Design review of an antibody Fv against ATP synthase epsilon chain

This site asks a binder to cover exposed nonpolar side chains while accommodating the charged and polar groups among them. On these strands and loops of the ATP synthase epsilon chain from Candidatus Aminicenantes bacterium, leucine, isoleucine and phenylalanine lie beside carboxylates and amides, which are costly to bury without hydrogen-bond partners. Every complex described here is a computed model, and the binding outcomes are predictions drawn from those models, not measurements.

Target sequence: MRRTDRIHLRVIAPGRFVLDEEVDEVLLPGLDGQIGILPGHRPLILGLGRGELFYRRGEKQNHLSLAGGYATISPREVIVFTDGTEEKKPAAAGD

Starting Fv: VH: EVQLLESGGGLVQPGGSLRLSCAASGFTPGIYLDSWVRQAPGKGLEWVSAIIDGSDVTYYADSVKGRFTISRDNSKNTLYLQMNSLRAEDTAVYYCAKIHLLHPGDTFWGQGTLVTVSS VL: DIVMTQSPDSLAVSLGERATINCKSSQSLLSSSLQKNYLAWYQQKPGQPPKLLIYWASTRASGVPDRFSGSGSGTDFTLTISSLQAEDVAVYYCQQYKNFPWTFGQGTKVEIK

Numbering is sequential along each chain and follows no antibody scheme. Binder residues are labelled VH or VL, and unlabelled residues belong to the target. Each trial is made on, and compared with, the incumbent, meaning the best design so far.

Trial 1. The predicted effect on binding of glutamate in place of VH Asp53 is neutral. This CDR-H2 residue makes a backbone hydrogen bond with Gln61, which survives the lengthening of the side chain. Elsewhere, VH His100 gains a hydrogen bond to Glu25 and VH Leu102 reaches Ile37, while framework residue VH Asn74 loses its bond to the Ala92 backbone. The starting design remains the incumbent.

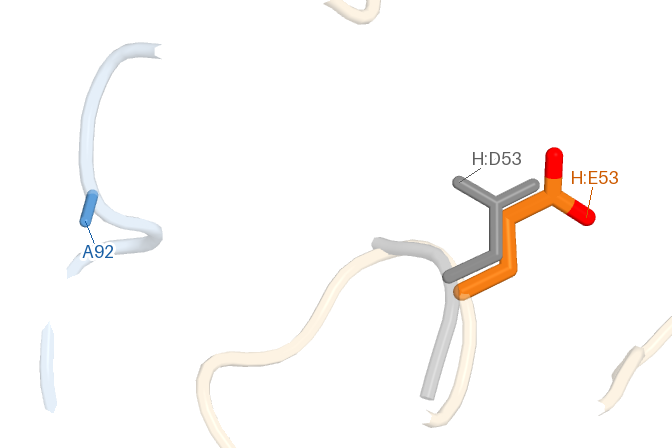
Glutamate in place of VH Asp53 is shown with Ala92, with the old side chain gray, the new one orange and the target blue. Dashes in these pictures mark polar contacts in a single prediction; the text goes by what most predictions agree on, which may be fewer bonds.

Trial 2. On this prediction, tyrosine in place of VH Ile52 and isoleucine in place of VH Gly54 would make binding much weaker. In the incumbent's CDR-H2, VH Ile52 rests against Phe54, and VH Gly54 skims Gln61, Ala91 and Ala92. The variant cannot be placed reliably on the target. Both changes add bulk, so crowding is plausible, though neither can be singled out.

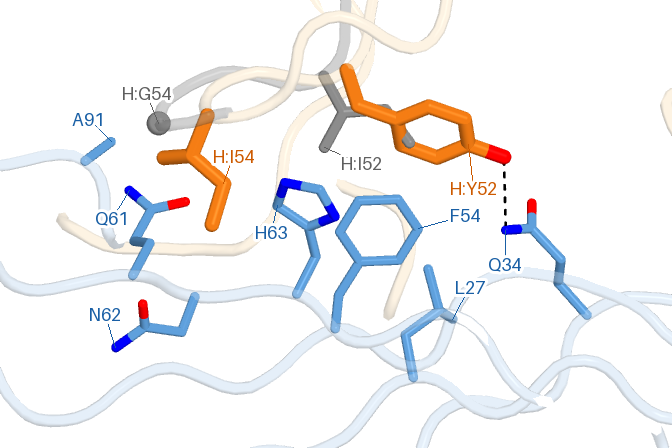
Tyrosine in place of VH Ile52 and isoleucine in place of VH Gly54 are shown with Phe54, Gln61, His63 and Ala91.

Trial 3. With leucine in place of VL Ser32, modelled binding is essentially unaltered. The CDR-L1 serine hydrogen-bonds to Asp32, and leucine keeps a link to that residue through the backbone, which suggests the hydroxyl is dispensable. VH Asn74 again loses its bond to Ala92 at no evident cost. The change is not kept.

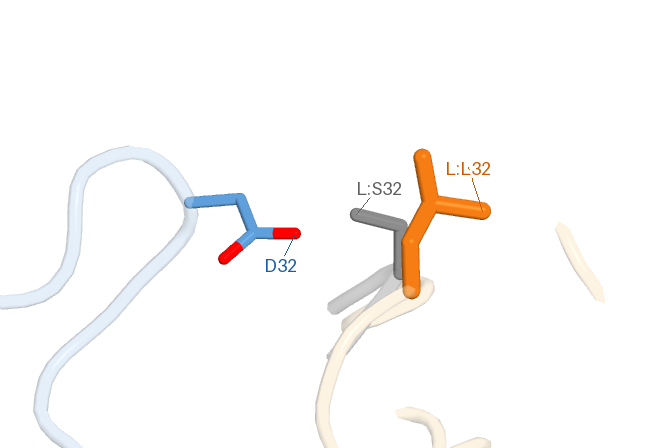
Leucine in place of VL Ser32 is shown beside the target's Asp32.

Trial 4. The predicted effect of tyrosines in place of both VH Pro29 and VH Gly30 is strongly negative. In CDR-H1, the proline lies against Arg56, and the glycine grazes Glu25, Arg56 and Gln61. No dependable bound arrangement emerges for the variant. Proline and glycine have unusual backbone preferences, so two large rings may distort the loop as well as crowd it.

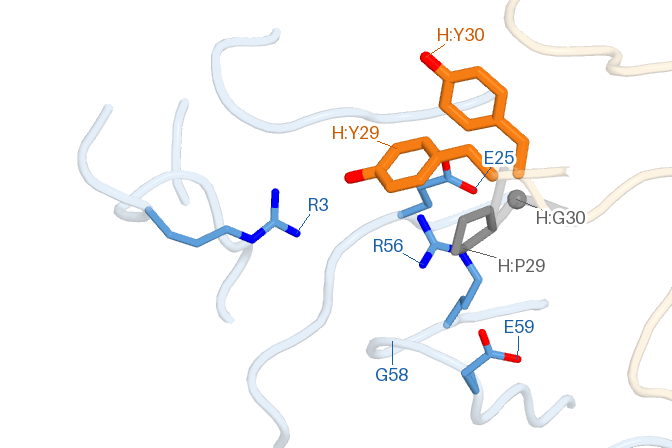
Tyrosines in place of VH Pro29 and VH Gly30 are overlaid on the incumbent's pose, near Glu25, Arg56 and Glu59.

Trial 5. Lysine in place of VH Leu102, with leucine in place of VL Phe100, is predicted to make binding much weaker. VH Leu102 in CDR-H3 sits among Glu25, Leu27, Gly36 and Leu38, whereas VL Phe100 in CDR-L3 only brushes Gln34. The variant's position on the target is uncertain. A charge on this largely nonpolar patch is a likely problem, even with Glu25 nearby, but the pairing leaves that unproven.

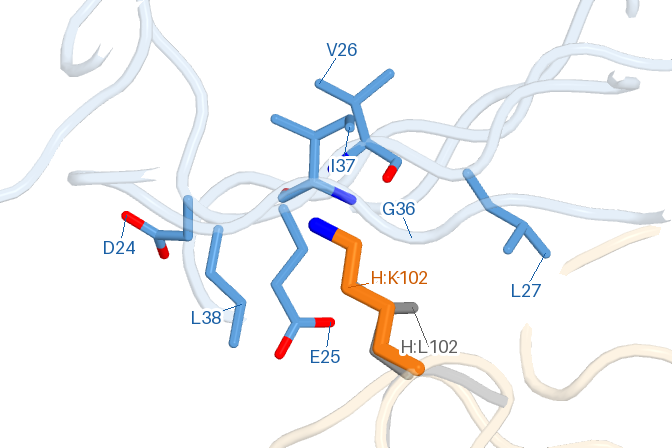
Lysine in place of VH Leu102 is overlaid on the incumbent's pose, with Glu25, Leu27, Gly36 and Leu38.

Trial 6. With tyrosine in place of VH Ile31 and alanine in place of VL Leu34, predicted binding is sharply reduced. VH Ile31 in CDR-H1 makes a backbone hydrogen bond with Glu25 and fits against Glu25, Leu27, Phe54 and Gln61. VL Leu34 in CDR-L1 covers Ile35. There is no trustworthy model of the new contacts, but the ring may overfill one space while alanine leaves the other underfilled.

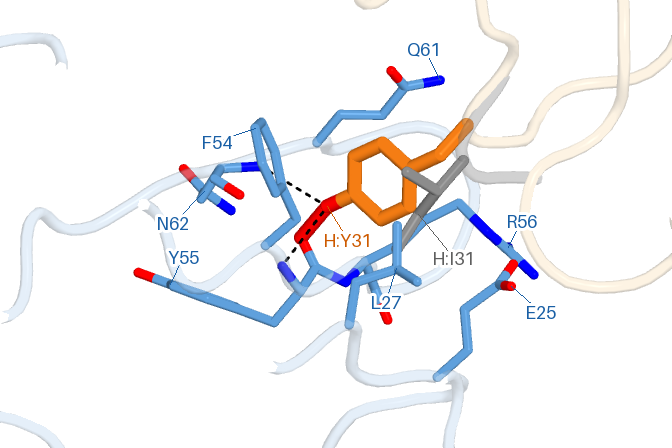
Tyrosine in place of VH Ile31 is shown with Glu25, Leu27, Phe54 and Gln61.

Trial 7. The computed effect on binding of tyrosine in place of VH His100 is positive. The CDR-H3 histidine hardly reaches Glu25, whereas tyrosine both lies against it and hydrogen-bonds to it. A phenolic hydroxyl is a good donor to a carboxylate, and the added reach probably explains the gain, which comes despite a lost backbone bond between VL Ser33 and Arg42. This variant becomes the incumbent.

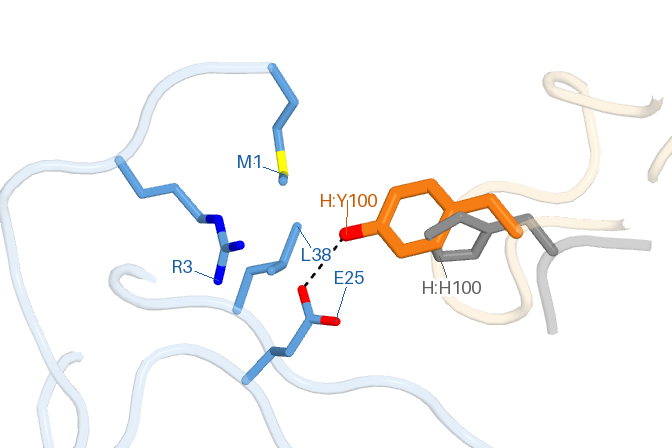
Tyrosine in place of VH His100 is shown with Met1, Arg3, Glu25 and Leu38.

Trial 8. As modelled, glutamine in place of VH Asp53 and leucine in place of VL Ser33 would make binding weaker. Glutamine preserves the backbone bond with Gln61. In CDR-L1, the serine only skirts Ile35, Leu44 and Leu46, while leucine settles against Leu44 and Leu46. That added nonpolar contact looks favorable, so the contacts do not explain the result.

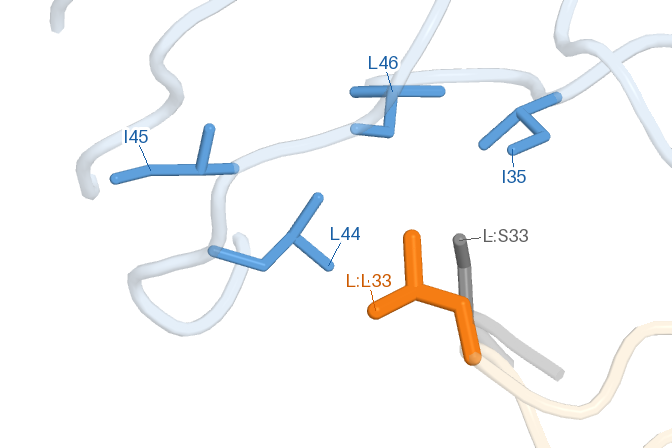
Leucine in place of VL Ser33 is shown with Ile35, Leu44 and Leu46.

Trial 9. With glutamate in place of VH Val57 and arginine in place of VH Leu101, expected binding is greatly reduced. The CDR-H2 valine touches Glu52, Phe54 and His63. Glutamate forms a salt bridge with Lys88, but gives up the ring contacts and brings its charge close to Glu52. In CDR-H3, arginine retains leucine's contact with Leu27 and adds a hydrogen bond to Gln34. VH Ser55 now meets Phe54, but VH Asp56 loses its bond to His63 and VH Ile31 leaves Gln61. Repulsion and lost packing may outweigh the new polar contacts.

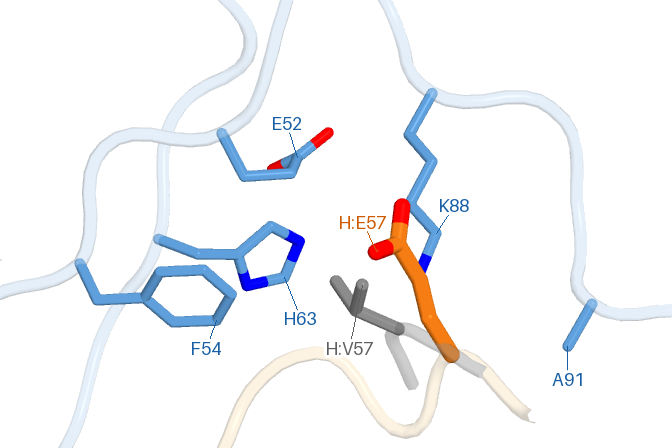
Glutamate in place of VH Val57 is shown with Glu52, Phe54, His63 and Lys88.

Trial 10. The predicted effect of tryptophan in place of VH Tyr100 is strongly negative. Tryptophan still hydrogen-bonds to Glu25, but its ring leans on Leu38 instead, and VH Leu102 loses contact with Leu27. The bond between VL Ser33 and Arg42 returns without compensating. Donating to Glu25 is apparently insufficient when a larger ring disturbs the neighboring packing.

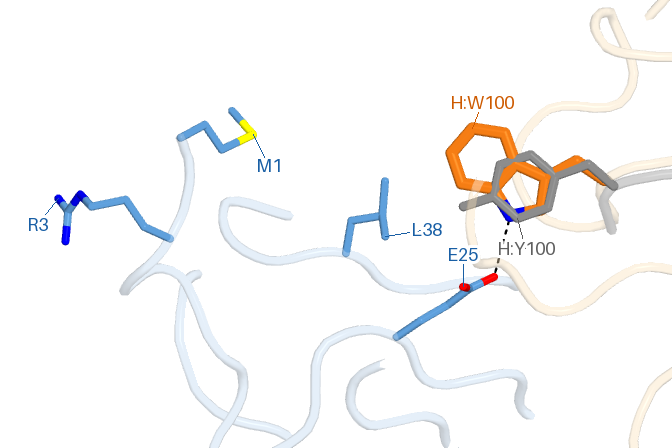
Tryptophan in place of VH Tyr100 is shown with Met1, Arg3, Glu25 and Leu38.

Trial 11. On this prediction, methionine in place of VH Tyr100 and asparagine in place of VL Tyr38 would make binding far weaker. The VH tyrosine bonds to Glu25, while the VL tyrosine, in CDR-L1, lies over Asp32 and Gly33 and bonds to the Gln34 backbone. The variant yields no convincing complex. Methionine lacks a side-chain donor and asparagine is much shorter than tyrosine, so either change could be responsible.

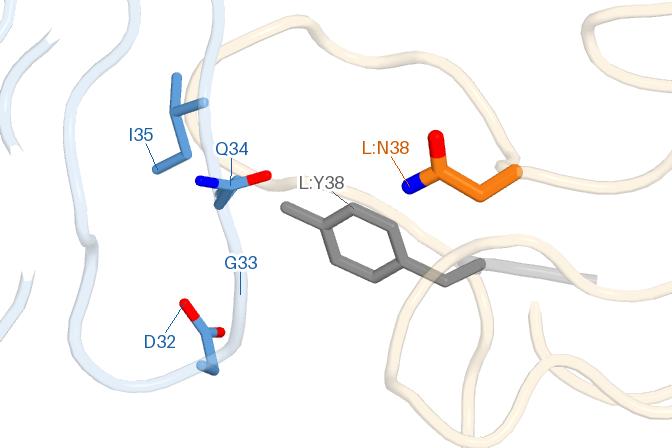
Asparagine in place of VL Tyr38 is shown with Asp32, Gly33, Gln34 and Ile35.

Trial 12. With valine in place of VH Ile52 and alanine in place of VL Ser33, predicted binding is enhanced. Valine keeps the contact with Phe54, and alanine stays at the fringe of Ile35, Leu44 and Leu46, as serine does. These unchanged contacts offer no explanation. An easier fit for smaller side chains would agree with trials 2 and 8, although no trial isolates either position. Both changes enter the incumbent.

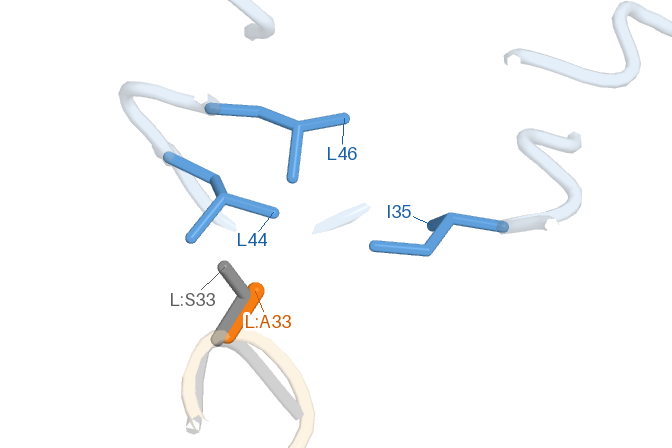
Alanine in place of VL Ser33 is shown with Ile35, Leu44 and Leu46.

Trial 13. The modelled effect of serine in place of VH Tyr100, together with isoleucine in place of VL Leu34, is strongly negative. Serine makes no lasting contact with the target, so the tyrosine's hold on Glu25 disappears. VH Ile31 also loses its bond and packing with Glu25, and its contact with Tyr55. The new VL isoleucine still covers Ile35, which points to the Glu25 region as the likelier source of the loss.

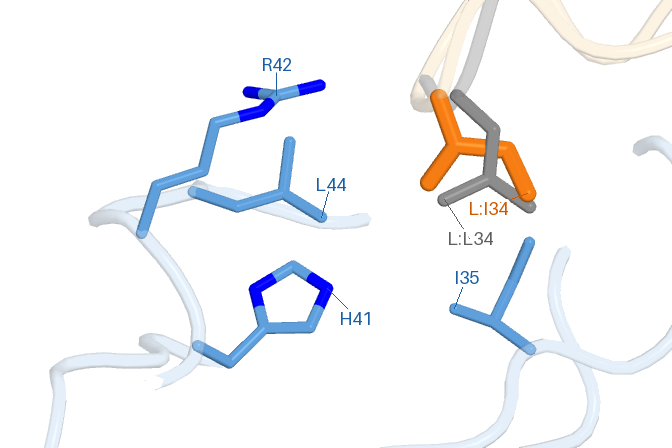
Isoleucine in place of VL Leu34 is shown with Ile35, His41, Arg42 and Leu44.

Trial 14. Asparagine in place of VH Asp56 and arginine in place of VL Tyr38 are expected to make binding weaker. In CDR-H2, aspartate's hydrogen bond to His63 gives way to glancing contact with His63 and Lys89, although VH Ser55 moves against His63. Arginine keeps tyrosine's contact with Gly33 and its bonds to the Gly33 and Gln34 backbone, and also bonds to the Asp32 backbone. The lost His63 bond, or the cost of ordering a flexible arginine, may exceed that gain.

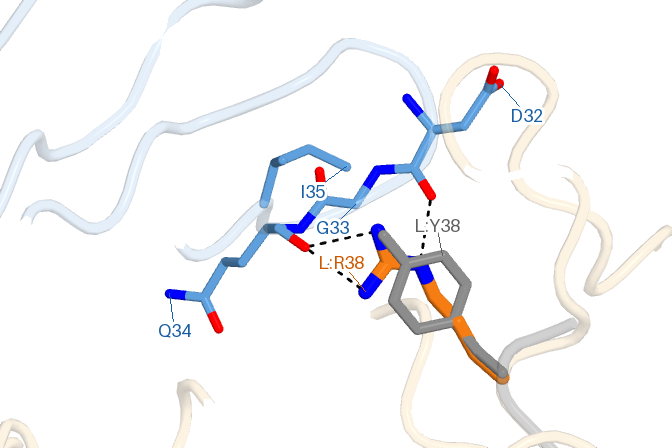
Arginine in place of VL Tyr38 is shown with Asp32, Gly33, Gln34 and Ile35.

Trial 15. With isoleucine in place of VH Leu102, computed binding is reduced. Isoleucine retains Glu25, Gly36 and Leu38 but no longer reaches Leu27, while VH Ile31 gains contact with Arg56. The two isomers are similarly hydrophobic, so shape is the probable cause: leucine branches farther from the backbone and seems to span this patch better.

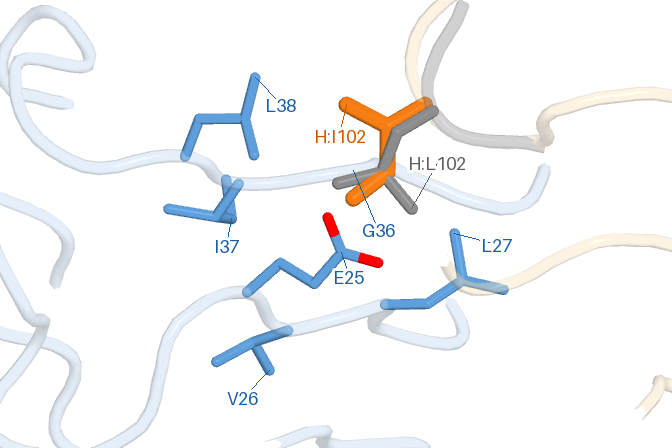
Isoleucine in place of VH Leu102 is shown with Glu25, Leu27, Gly36 and Leu38.

Trial 16. The predicted effect of lysine in place of VH Gly54 and serine in place of VL Tyr38 is strongly negative. Where glycine makes only faint contact, lysine lies along Gln61 and forms a salt bridge with Glu59. Serine, however, loses the tyrosine's grip on Gly33 and Gln34. Contact with Arg56 also passes from VH Pro29 to VH Ile31. The missing tyrosine is a plausible cause, but replacing the glycine, as in trial 2, may carry its own cost.

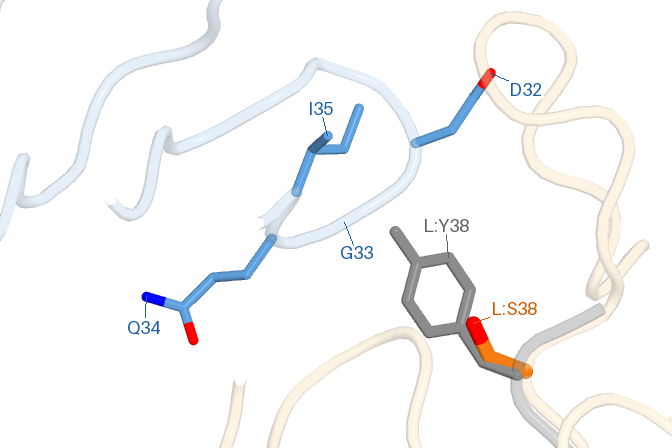
Serine in place of VL Tyr38 is shown with Asp32, Gly33, Gln34 and Ile35.

Trial 17. On this prediction, serine in place of VH Asp53 and tyrosine in place of VL Phe100 would make binding stronger. Serine maintains the backbone bond with Gln61. The CDR-L3 phenylalanine has no persistent target contact in the incumbent, whereas tyrosine rests on Gln34 and hydrogen-bonds to it. VL Tyr38 adds packing against Asp32 and Gln34, and VH Ile31 trades Gln61 for Arg56. Giving the Gln34 region a hydroxyl partner is the most visible explanation, though serine may contribute. Both changes are kept.

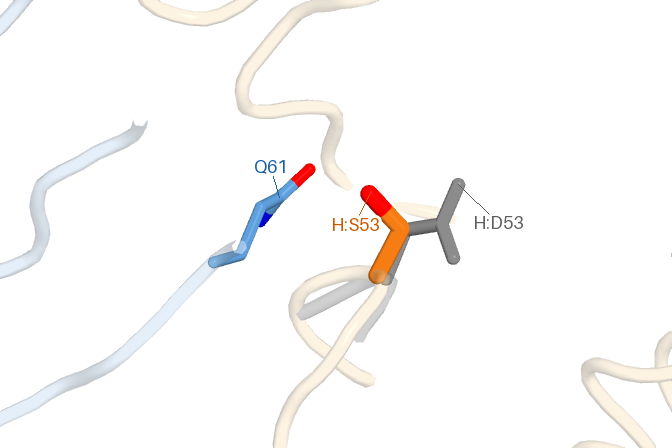
Serine in place of VH Asp53 is shown with Gln61.

The design from trial 17 is the best overall, with a confidently modelled interface and predicted binding far better than that of the start. It carries forward VH Val52, VH Ser53, VH Tyr100, VL Ala33 and VL Tyr100.

Final Fv: VH: EVQLLESGGGLVQPGGSLRLSCAASGFTPGIYLDSWVRQAPGKGLEWVSAIVSGSDVTYYADSVKGRFTISRDNSKNTLYLQMNSLRAEDTAVYYCAKIYLLHPGDTFWGQGTLVTVSS VL: DIVMTQSPDSLAVSLGERATINCKSSQSLLSSALQKNYLAWYQQKPGQPPKLLIYWASTRASGVPDRFSGSGSGTDFTLTISSLQAEDVAVYYCQQYKNYPWTFGQGTKVEIK

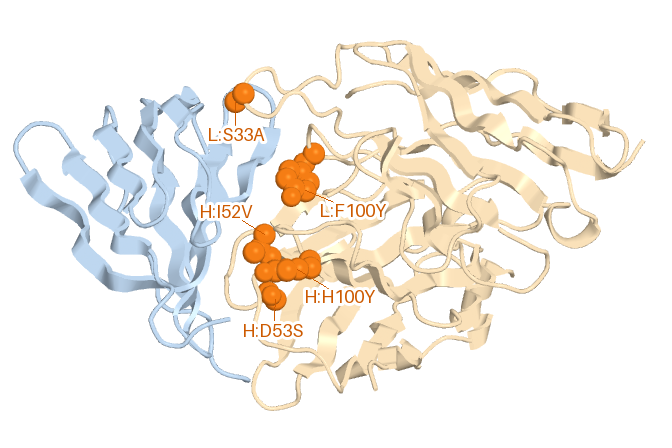
The whole final complex is shown with the target pale blue, the binder pale orange and the side chains that differ from the start as orange spheres.

The predictions favor a core of medium-sized aliphatic side chains on the target's strands. VH Ile31 spans Leu27 and Phe54, VH Val52 and VH Val57 meet Phe54, VH Leu101 and VH Leu102 cover Leu27, and VL Leu34 covers Ile35. The evidence for exact shape is clearest at VH 102, where even isoleucine fares worse than leucine.

Around that core, they favor tyrosines that both pack and hydrogen-bond: VH Tyr100 at Glu25, VL Tyr38 along the Gly33 and Gln34 backbone, and VL Tyr100 at Gln34. Only the first is supported by single changes. The bond from VH Asp56 to His63 also appears worth keeping. VH 53 holds its backbone bond with every side chain tried, and VL 32 tolerates leucine.

The predictions argue against tryptophan at VH 100. Less directly, because the changes come in pairs, they also argue against added bulk at VH 29 to 31, VH 52, VH 54 and VL 33, short side chains at VH 100 and VL 38, a charge at VH 102, and an acid at VH 57 beside Glu52. They favor keeping the existing close fit over trading it for an extra salt bridge or hydrogen bond.